A phenylalanine on one of the target's helices stood out in this binding site, with three binder side chains gathered against its ring from the start. The target was a GIY-YIG domain-containing protein from Fusobacterium, and the binder was a helical miniprotein of 78 residues. No binder here was ever made or assayed, so every structure and binding effect is a prediction.

Target sequence: MKYYVYFLRCEDDSIYIGISRNVEKRFQEHLEKKGAKYTKSHPVTKILFSMACESKSEALKLEYFFKSWTKKQKEKFLQKASEEWGRSLYQRKKWEAKEERKKYKKRIDRFSIL

Starting binder: QELLYEMRLSVAAYYFFRHVLEEEAGGDLSEEDRRAVEEFRRRLRRYLERVARENGFEIDFEGMTPIEMFLELARRLQ

The binder's first helix ran from that ring, target Phe65, past target Trp69 and Phe77 toward Phe49 and Met51. Its third helix lay against target Lys61, Leu62 and Phe65. Each mutant was compared with the template, the best design up to that point.

## Mutant 1: R8K, V20N, E24A

Together, R8K, V20N and E24A were predicted to boost binding. In the first helix, Lys8 kept the arginine's packing against target Phe65 and Trp69 and added a hydrogen bond to the target's Ser68 backbone. Asn20 gave up the valine's contact with target Leu89, and Ala24 lost a salt bridge to target Arg92. No single swap could be credited, but all three entered the template.

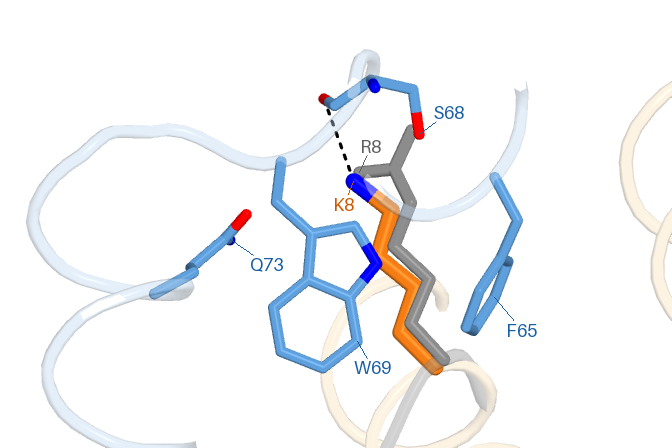
R8K near target Phe65, Ser68 and Trp69, with the old side chain gray, the new one orange and target residues blue. The close-ups each come from a single predicted structure, whose polar contacts are dashed; only those that persist from model to model count as bonds in the text.

## Mutant 2: F16Q, R43E, I67L

The swaps F16Q, R43E and I67L were predicted to diminish binding sharply. Phe16 had packed against target Phe49, Ala81 and Glu84, whereas polar Gln16 only grazed the surface, and the binder shifted. In the second helix, Glu43 lost the arginine's salt bridge to target Asp109. Leu67 kept the isoleucine's partners, making the other swaps likelier culprits.

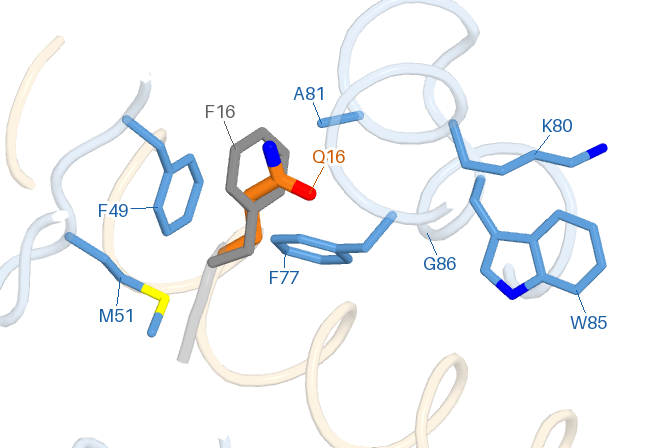
F16Q among target Phe49, Met51, Phe77 and Ala81.

## Mutant 3: F16R, E68K, F70I

Combining F16R, E68K and F70I was predicted to diminish binding greatly. The binder shifted, and Arg16 lay against target Phe77 and Lys80, away from Phe49. In the third helix, Lys68 replaced a salt bridge to target Lys61 with a like charge, while Ile70 scarcely reached target Phe65. Any of these could have hurt.

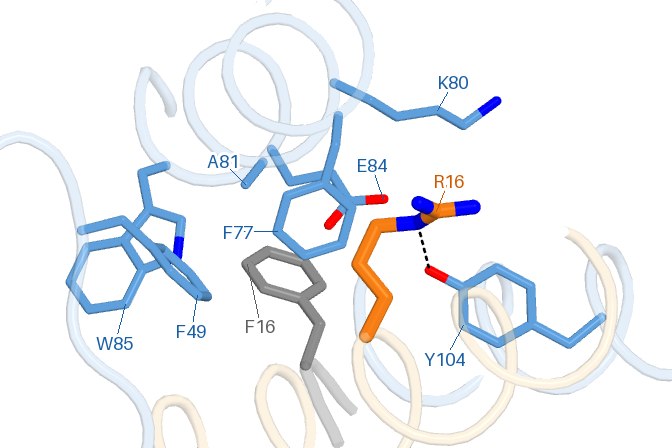
F16R beside target Phe49, Phe77 and Lys80.

## Mutant 4: S10Y, F16Q, H19R

With S10Y, F16Q and H19R, binding was predicted to diminish. Tyr10 touched target Ser112 instead of Ile113. Arg19 preserved the histidine's packing on target Phe49 and Met51 and hydrogen-bonded to the Ser50 backbone. Gln16 again lost target Phe49, perhaps because an amide suited that nonpolar patch poorly.

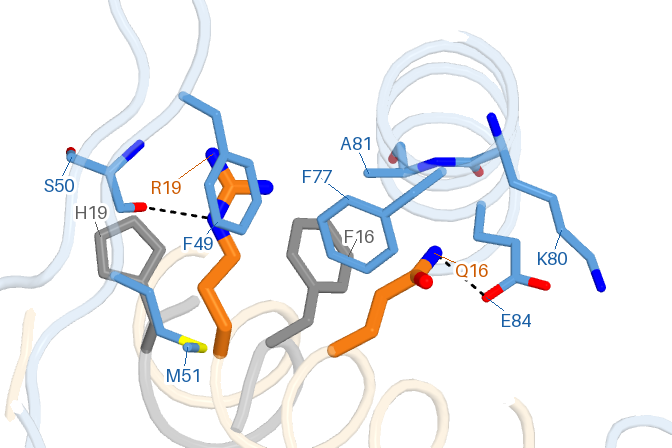
F16Q and H19R near target Phe49, Ser50 and Met51.

## Mutant 5: F16Q, N20A, A24E

F16Q, this time with N20A and A24E, was predicted to diminish binding. Gln16 hydrogen-bonded to the target's Phe77 backbone but left Phe49 and Ala81. Ala20, like the asparagine, only brushed target Glu84, and Glu24 did not recover its original salt bridge. The new hydrogen bond apparently could not replace the lost packing.

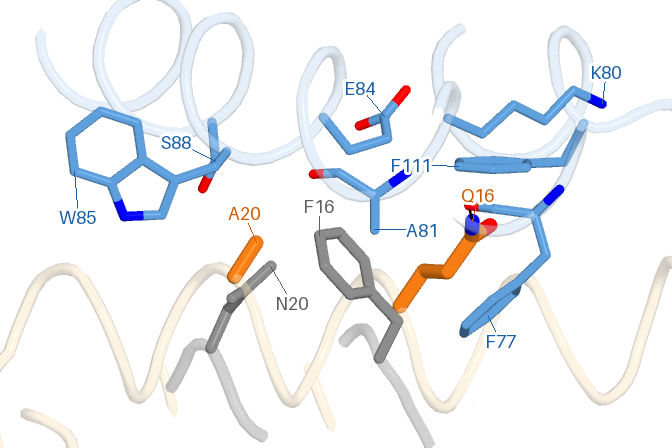
F16Q and N20A near target Phe77, Lys80 and Glu84.

## Mutant 6: N20P

N20P alone was predicted to diminish binding severely. Pro20 packed against target Trp85, where the asparagine had only skimmed Glu84, so the contacts did not explain the loss. Proline lacks a backbone amide hydrogen and probably strained the first helix.

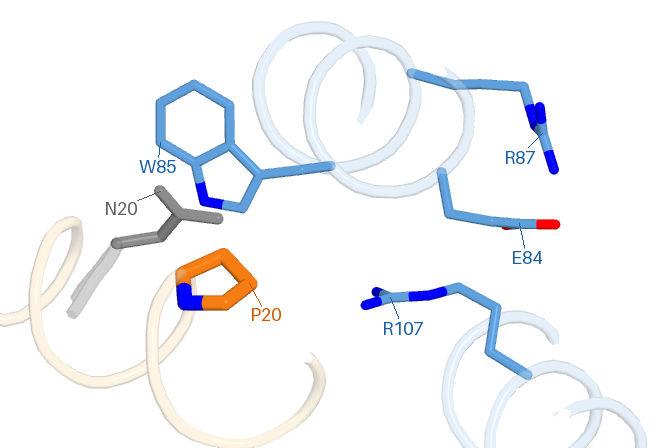
N20P beside target Glu84 and Trp85.

## Mutant 7: F70Y

The single swap F70Y was predicted to boost binding. Tyr70 kept an aromatic ring against target Phe65, with no clear partner for its hydroxyl. Elsewhere, binder Tyr5, Lys8 and Leu9 gained contacts with target Lys76, Gln73 and Phe77, respectively, while other contacts lapsed. A subtle reseating may have helped, and Tyr70 joined the template.

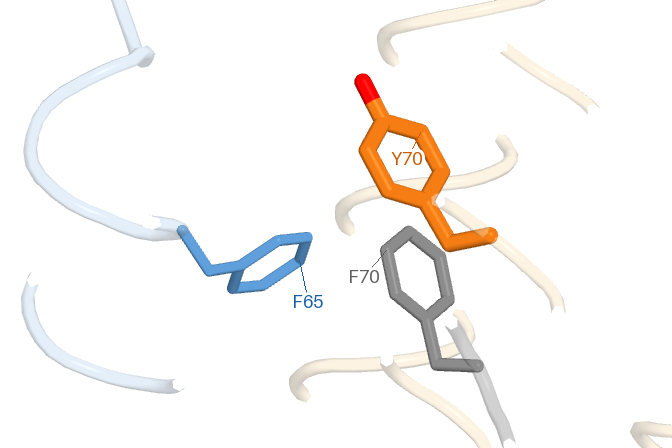
F70Y next to target Phe65.

## Mutant 8: L9V, Y15F, F17Y

L9V, Y15F and F17Y were jointly predicted to diminish binding. The shorter Val9 touched target Phe111 instead of Trp69, Phe77 and Lys80. Phe15 retained the tyrosine's packing, while Tyr17 lost target Tyr104. The first helix may have fitted less snugly, but blame could not be assigned.

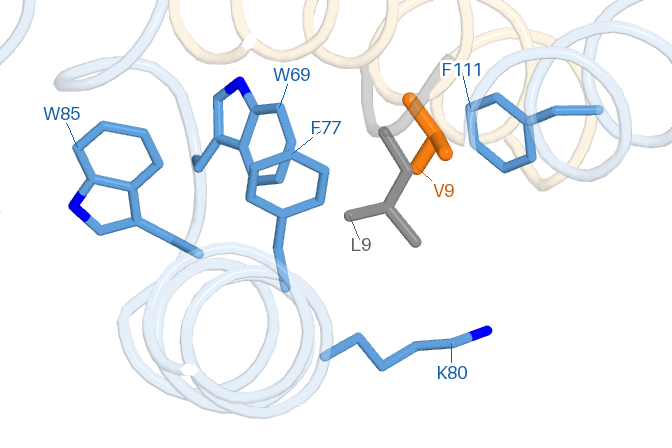
L9V with target Trp69, Phe77, Lys80 and Phe111.

## Mutant 9: H19Y

For H19Y, the prediction was greatly diminished binding. His19 had packed on target Met51 and hydrogen-bonded to the Ala52 backbone. Tyr19 kept the packing, extended it to Ala52 and Cys53, and bonded to target Glu58 instead. However, the salt bridges from binder Glu22 to target Lys2 and from binder Arg43 to target Asp109 disappeared. The larger ring may have gained local contact at the expense of the wider fit.

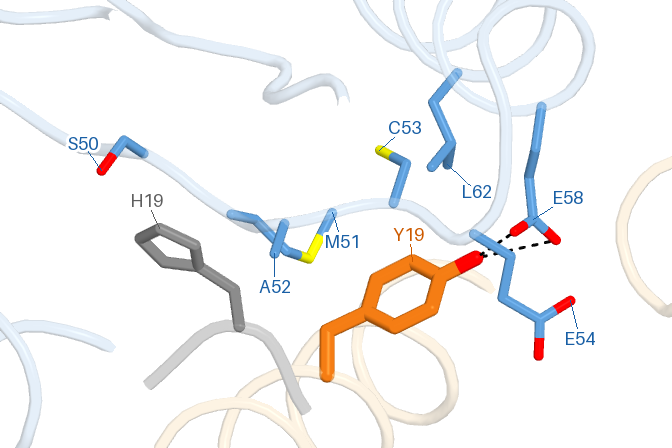
H19Y near target Met51, Ala52, Cys53 and Glu58.

## Mutant 10: A36E

A36E was predicted to leave binding essentially unchanged, and the template stayed. In the second helix, Ala36 had packed against target Lys105, which Glu36 hardly reached. Opposite charges were close, but no salt bridge formed.

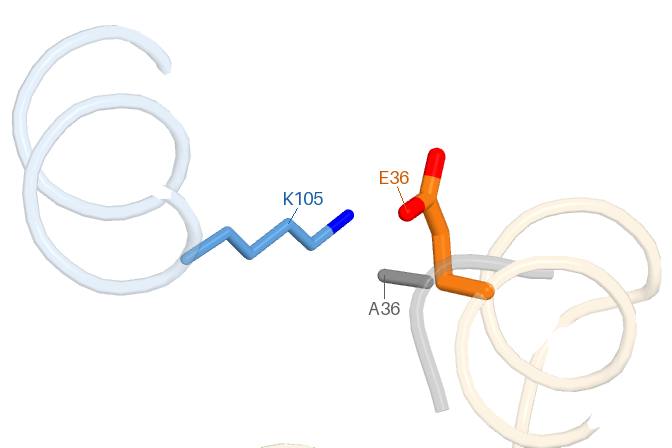
A36E beside target Lys105.

## Mutant 11: A13V, F16W, H19Y

The trio A13V, F16W and H19Y was predicted to diminish binding drastically. No reliable binding arrangement emerged, so the new contacts were unknown. Ala13 had fitted against target Trp85 and Phe111, and Phe16 against Phe49, Met51, Ala81 and Trp85. Larger side chains may have crowded that face, although H19Y had already been costly alone.

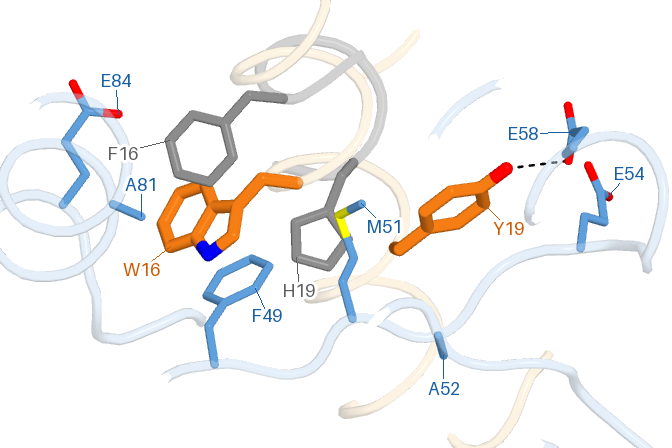
F16W and H19Y with target Phe49, Met51 and Ala81.

## Mutant 12: R43K

Swapping in lysine, R43K, was predicted to diminish binding. Lys43 kept the positive charge but lost the salt bridge to target Asp109, resting against target Leu114 instead. Arginine's longer reach and forked end probably suited the carboxylate better.

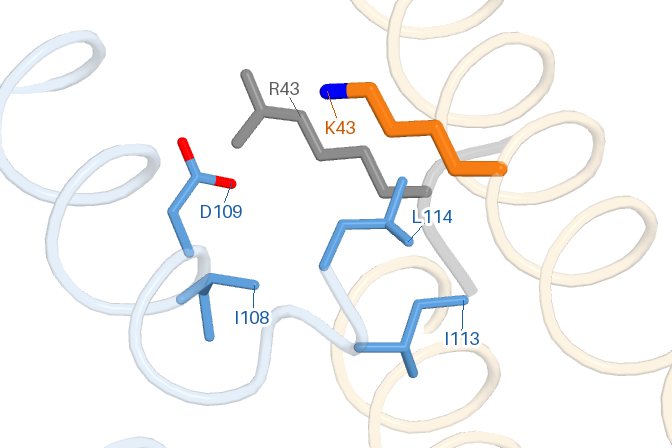
R43K near target Asp109 and Leu114.

## Mutant 13: A12K, F16A, Y47F

A12K, F16A and Y47F together were predicted to diminish binding steeply, and the binder could not be placed with confidence. Ala12 had nestled against target Phe66, Trp69 and Phe77, an unlikely home for a long, charged lysine. F16A removed most of a well-packed side chain, whereas Y47F removed only a hydroxyl from a ring touching target Ile113. The first two seemed the likelier causes.

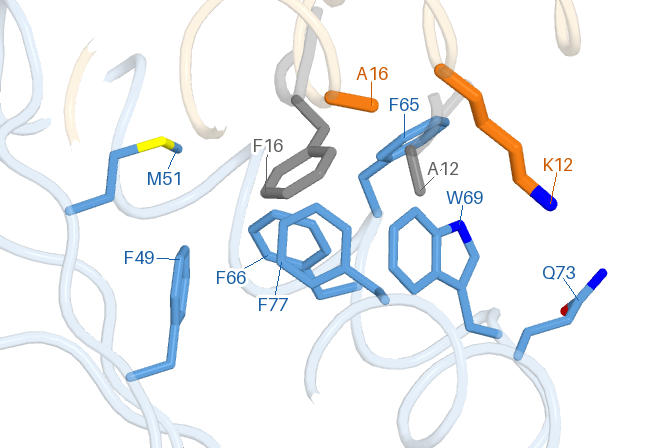
A12K and F16A with target Phe49, Phe66, Trp69 and Phe77.

## Mutant 14: E39L

Predicted binding held about level with E39L. Glu39, in the second helix, had no lasting partner, while Leu39 packed against target Ile108. Other contacts came and went, and the added nonpolar contact brought no net advantage. The swap was not kept.

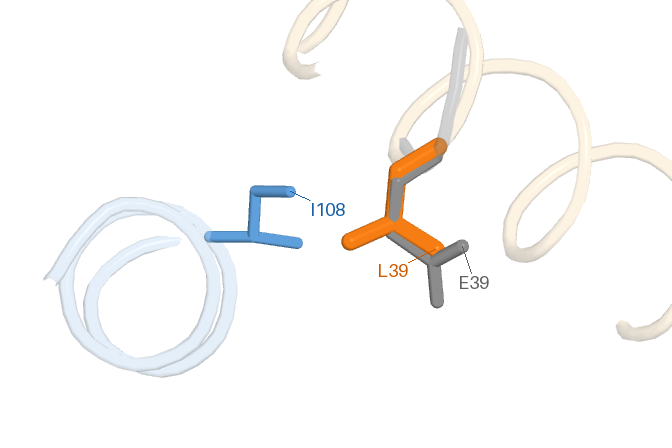
E39L beside target Ile108.

## Mutant 15: F16L

On its own, F16L was predicted to boost binding. Leu16 kept target Phe49 and Ala81, exchanging Met51 and Trp85 for Lys80 and Glu84. Binder Tyr15 gained a hydrogen bond to target Glu58, and binder His19 and Glu23 settled against target Phe49 and Trp85, although some contacts loosened near the helix's start. A smaller side chain that stayed nonpolar plausibly let its neighbors fit better. This mutant became the template.

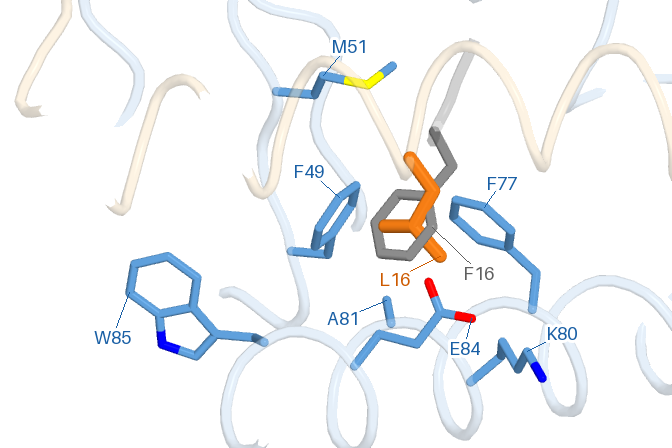
F16L among target Phe49, Lys80, Ala81 and Glu84.

## Mutant 16: L9A

L9A made no appreciable difference to predicted binding and was not adopted. In this template, Leu9 only grazed target Trp69 and Phe111, so the contact-free Ala9 seemingly sacrificed little. Binder Tyr15 also lost its hydrogen bond to target Glu58, without evident cost.

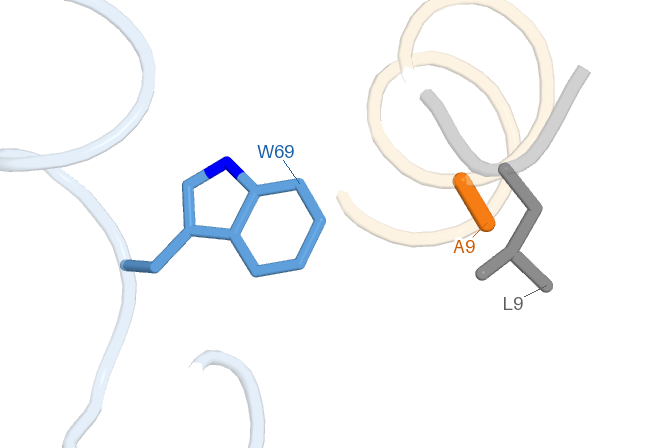
L9A near target Trp69.

## Mutant 17: L16I, F40I, E68D

Three conservative swaps, L16I, F40I and E68D, were predicted to diminish binding. Ile16, branched nearer the backbone than leucine, lost target Phe49 and Glu84 and touched Phe77. Ile40 gave up the phenylalanine's packing on target Ile108. Asp68 formed a salt bridge with target Lys61, but the lost packing may have outweighed it.

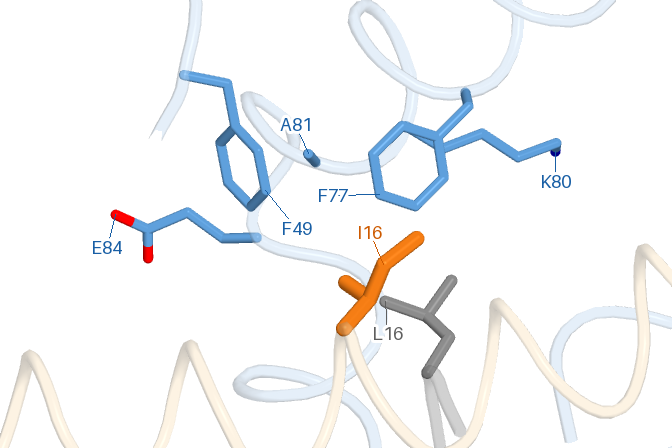
L16I among target Phe49, Phe77, Lys80 and Ala81.

## Mutant 18: R45M

With R45M, binding was predicted to stay much the same. Neither side chain at this second-helix position made steady contact with the target, which probably explained the indifference. The template kept its arginine.

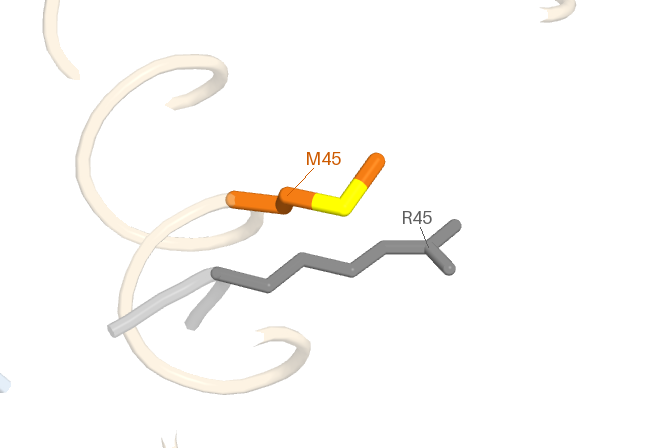
R45M, with no target residue close enough to draw.

## Mutant 19: K8E

The charge reversal K8E was predicted to diminish binding. Lys8 had lain along target Phe65 and Trp69 and hydrogen-bonded to both the backbone and side chain of Ser68. Glu8 kept only Phe65. Being shorter, and unable to donate a hydrogen bond when charged, glutamate apparently could not fill either role.

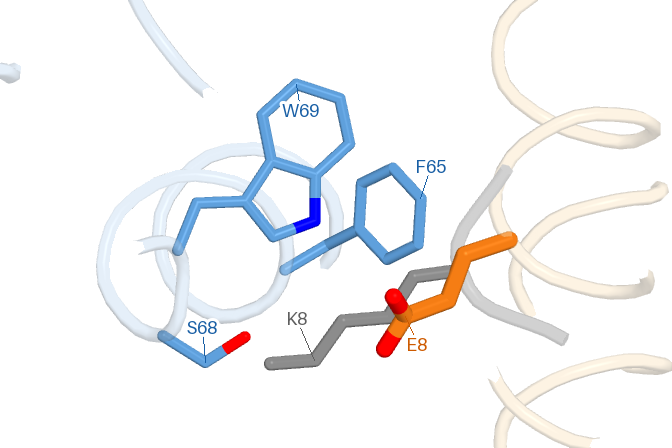
K8E near target Phe65, Ser68 and Trp69.

## What the predictions favored

The best design was mutant 15, carrying R8K, F16L, V20N, E24A and F70Y. Together these swaps were predicted to boost binding greatly over the starting design, with a confidently modelled interface.

Final binder: QELLYEMKLSVAAYYLFRHNLEEAAGGDLSEEDRRAVEEFRRRLRRYLERVARENGFEIDFEGMTPIEMYLELARRLQ

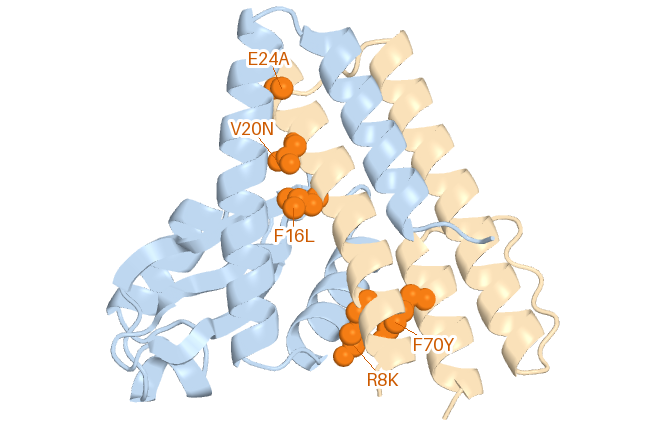
The final complex, with the target pale blue, the binder pale orange and the changed side chains as orange spheres.

The predictions favored a first helix fitted closely to the target's aromatic surface. Binder position 16 did best with leucine against target Phe49 and Ala81. Mutants with polar, charged, tiny, bulkier or beta-branched residues there all lost ground, though each carried other swaps. Small alanines at binder positions 12 and 13 appeared to suit the nearby rings, and histidine at 19 fared better than tyrosine beside target Met51.

Around target Phe65, the favored binder residues were tyrosine at 70 and lysine at 8, the latter reaching Trp69 and Ser68. Arginine at binder position 43 paired with target Asp109 where lysine did not. Binder positions 36, 39 and 45 tolerated the swaps tried, as did alanine at 9. The clearest choices to avoid were proline at binder position 20, tyrosine at 19, glutamate at 8 and lysine at 43.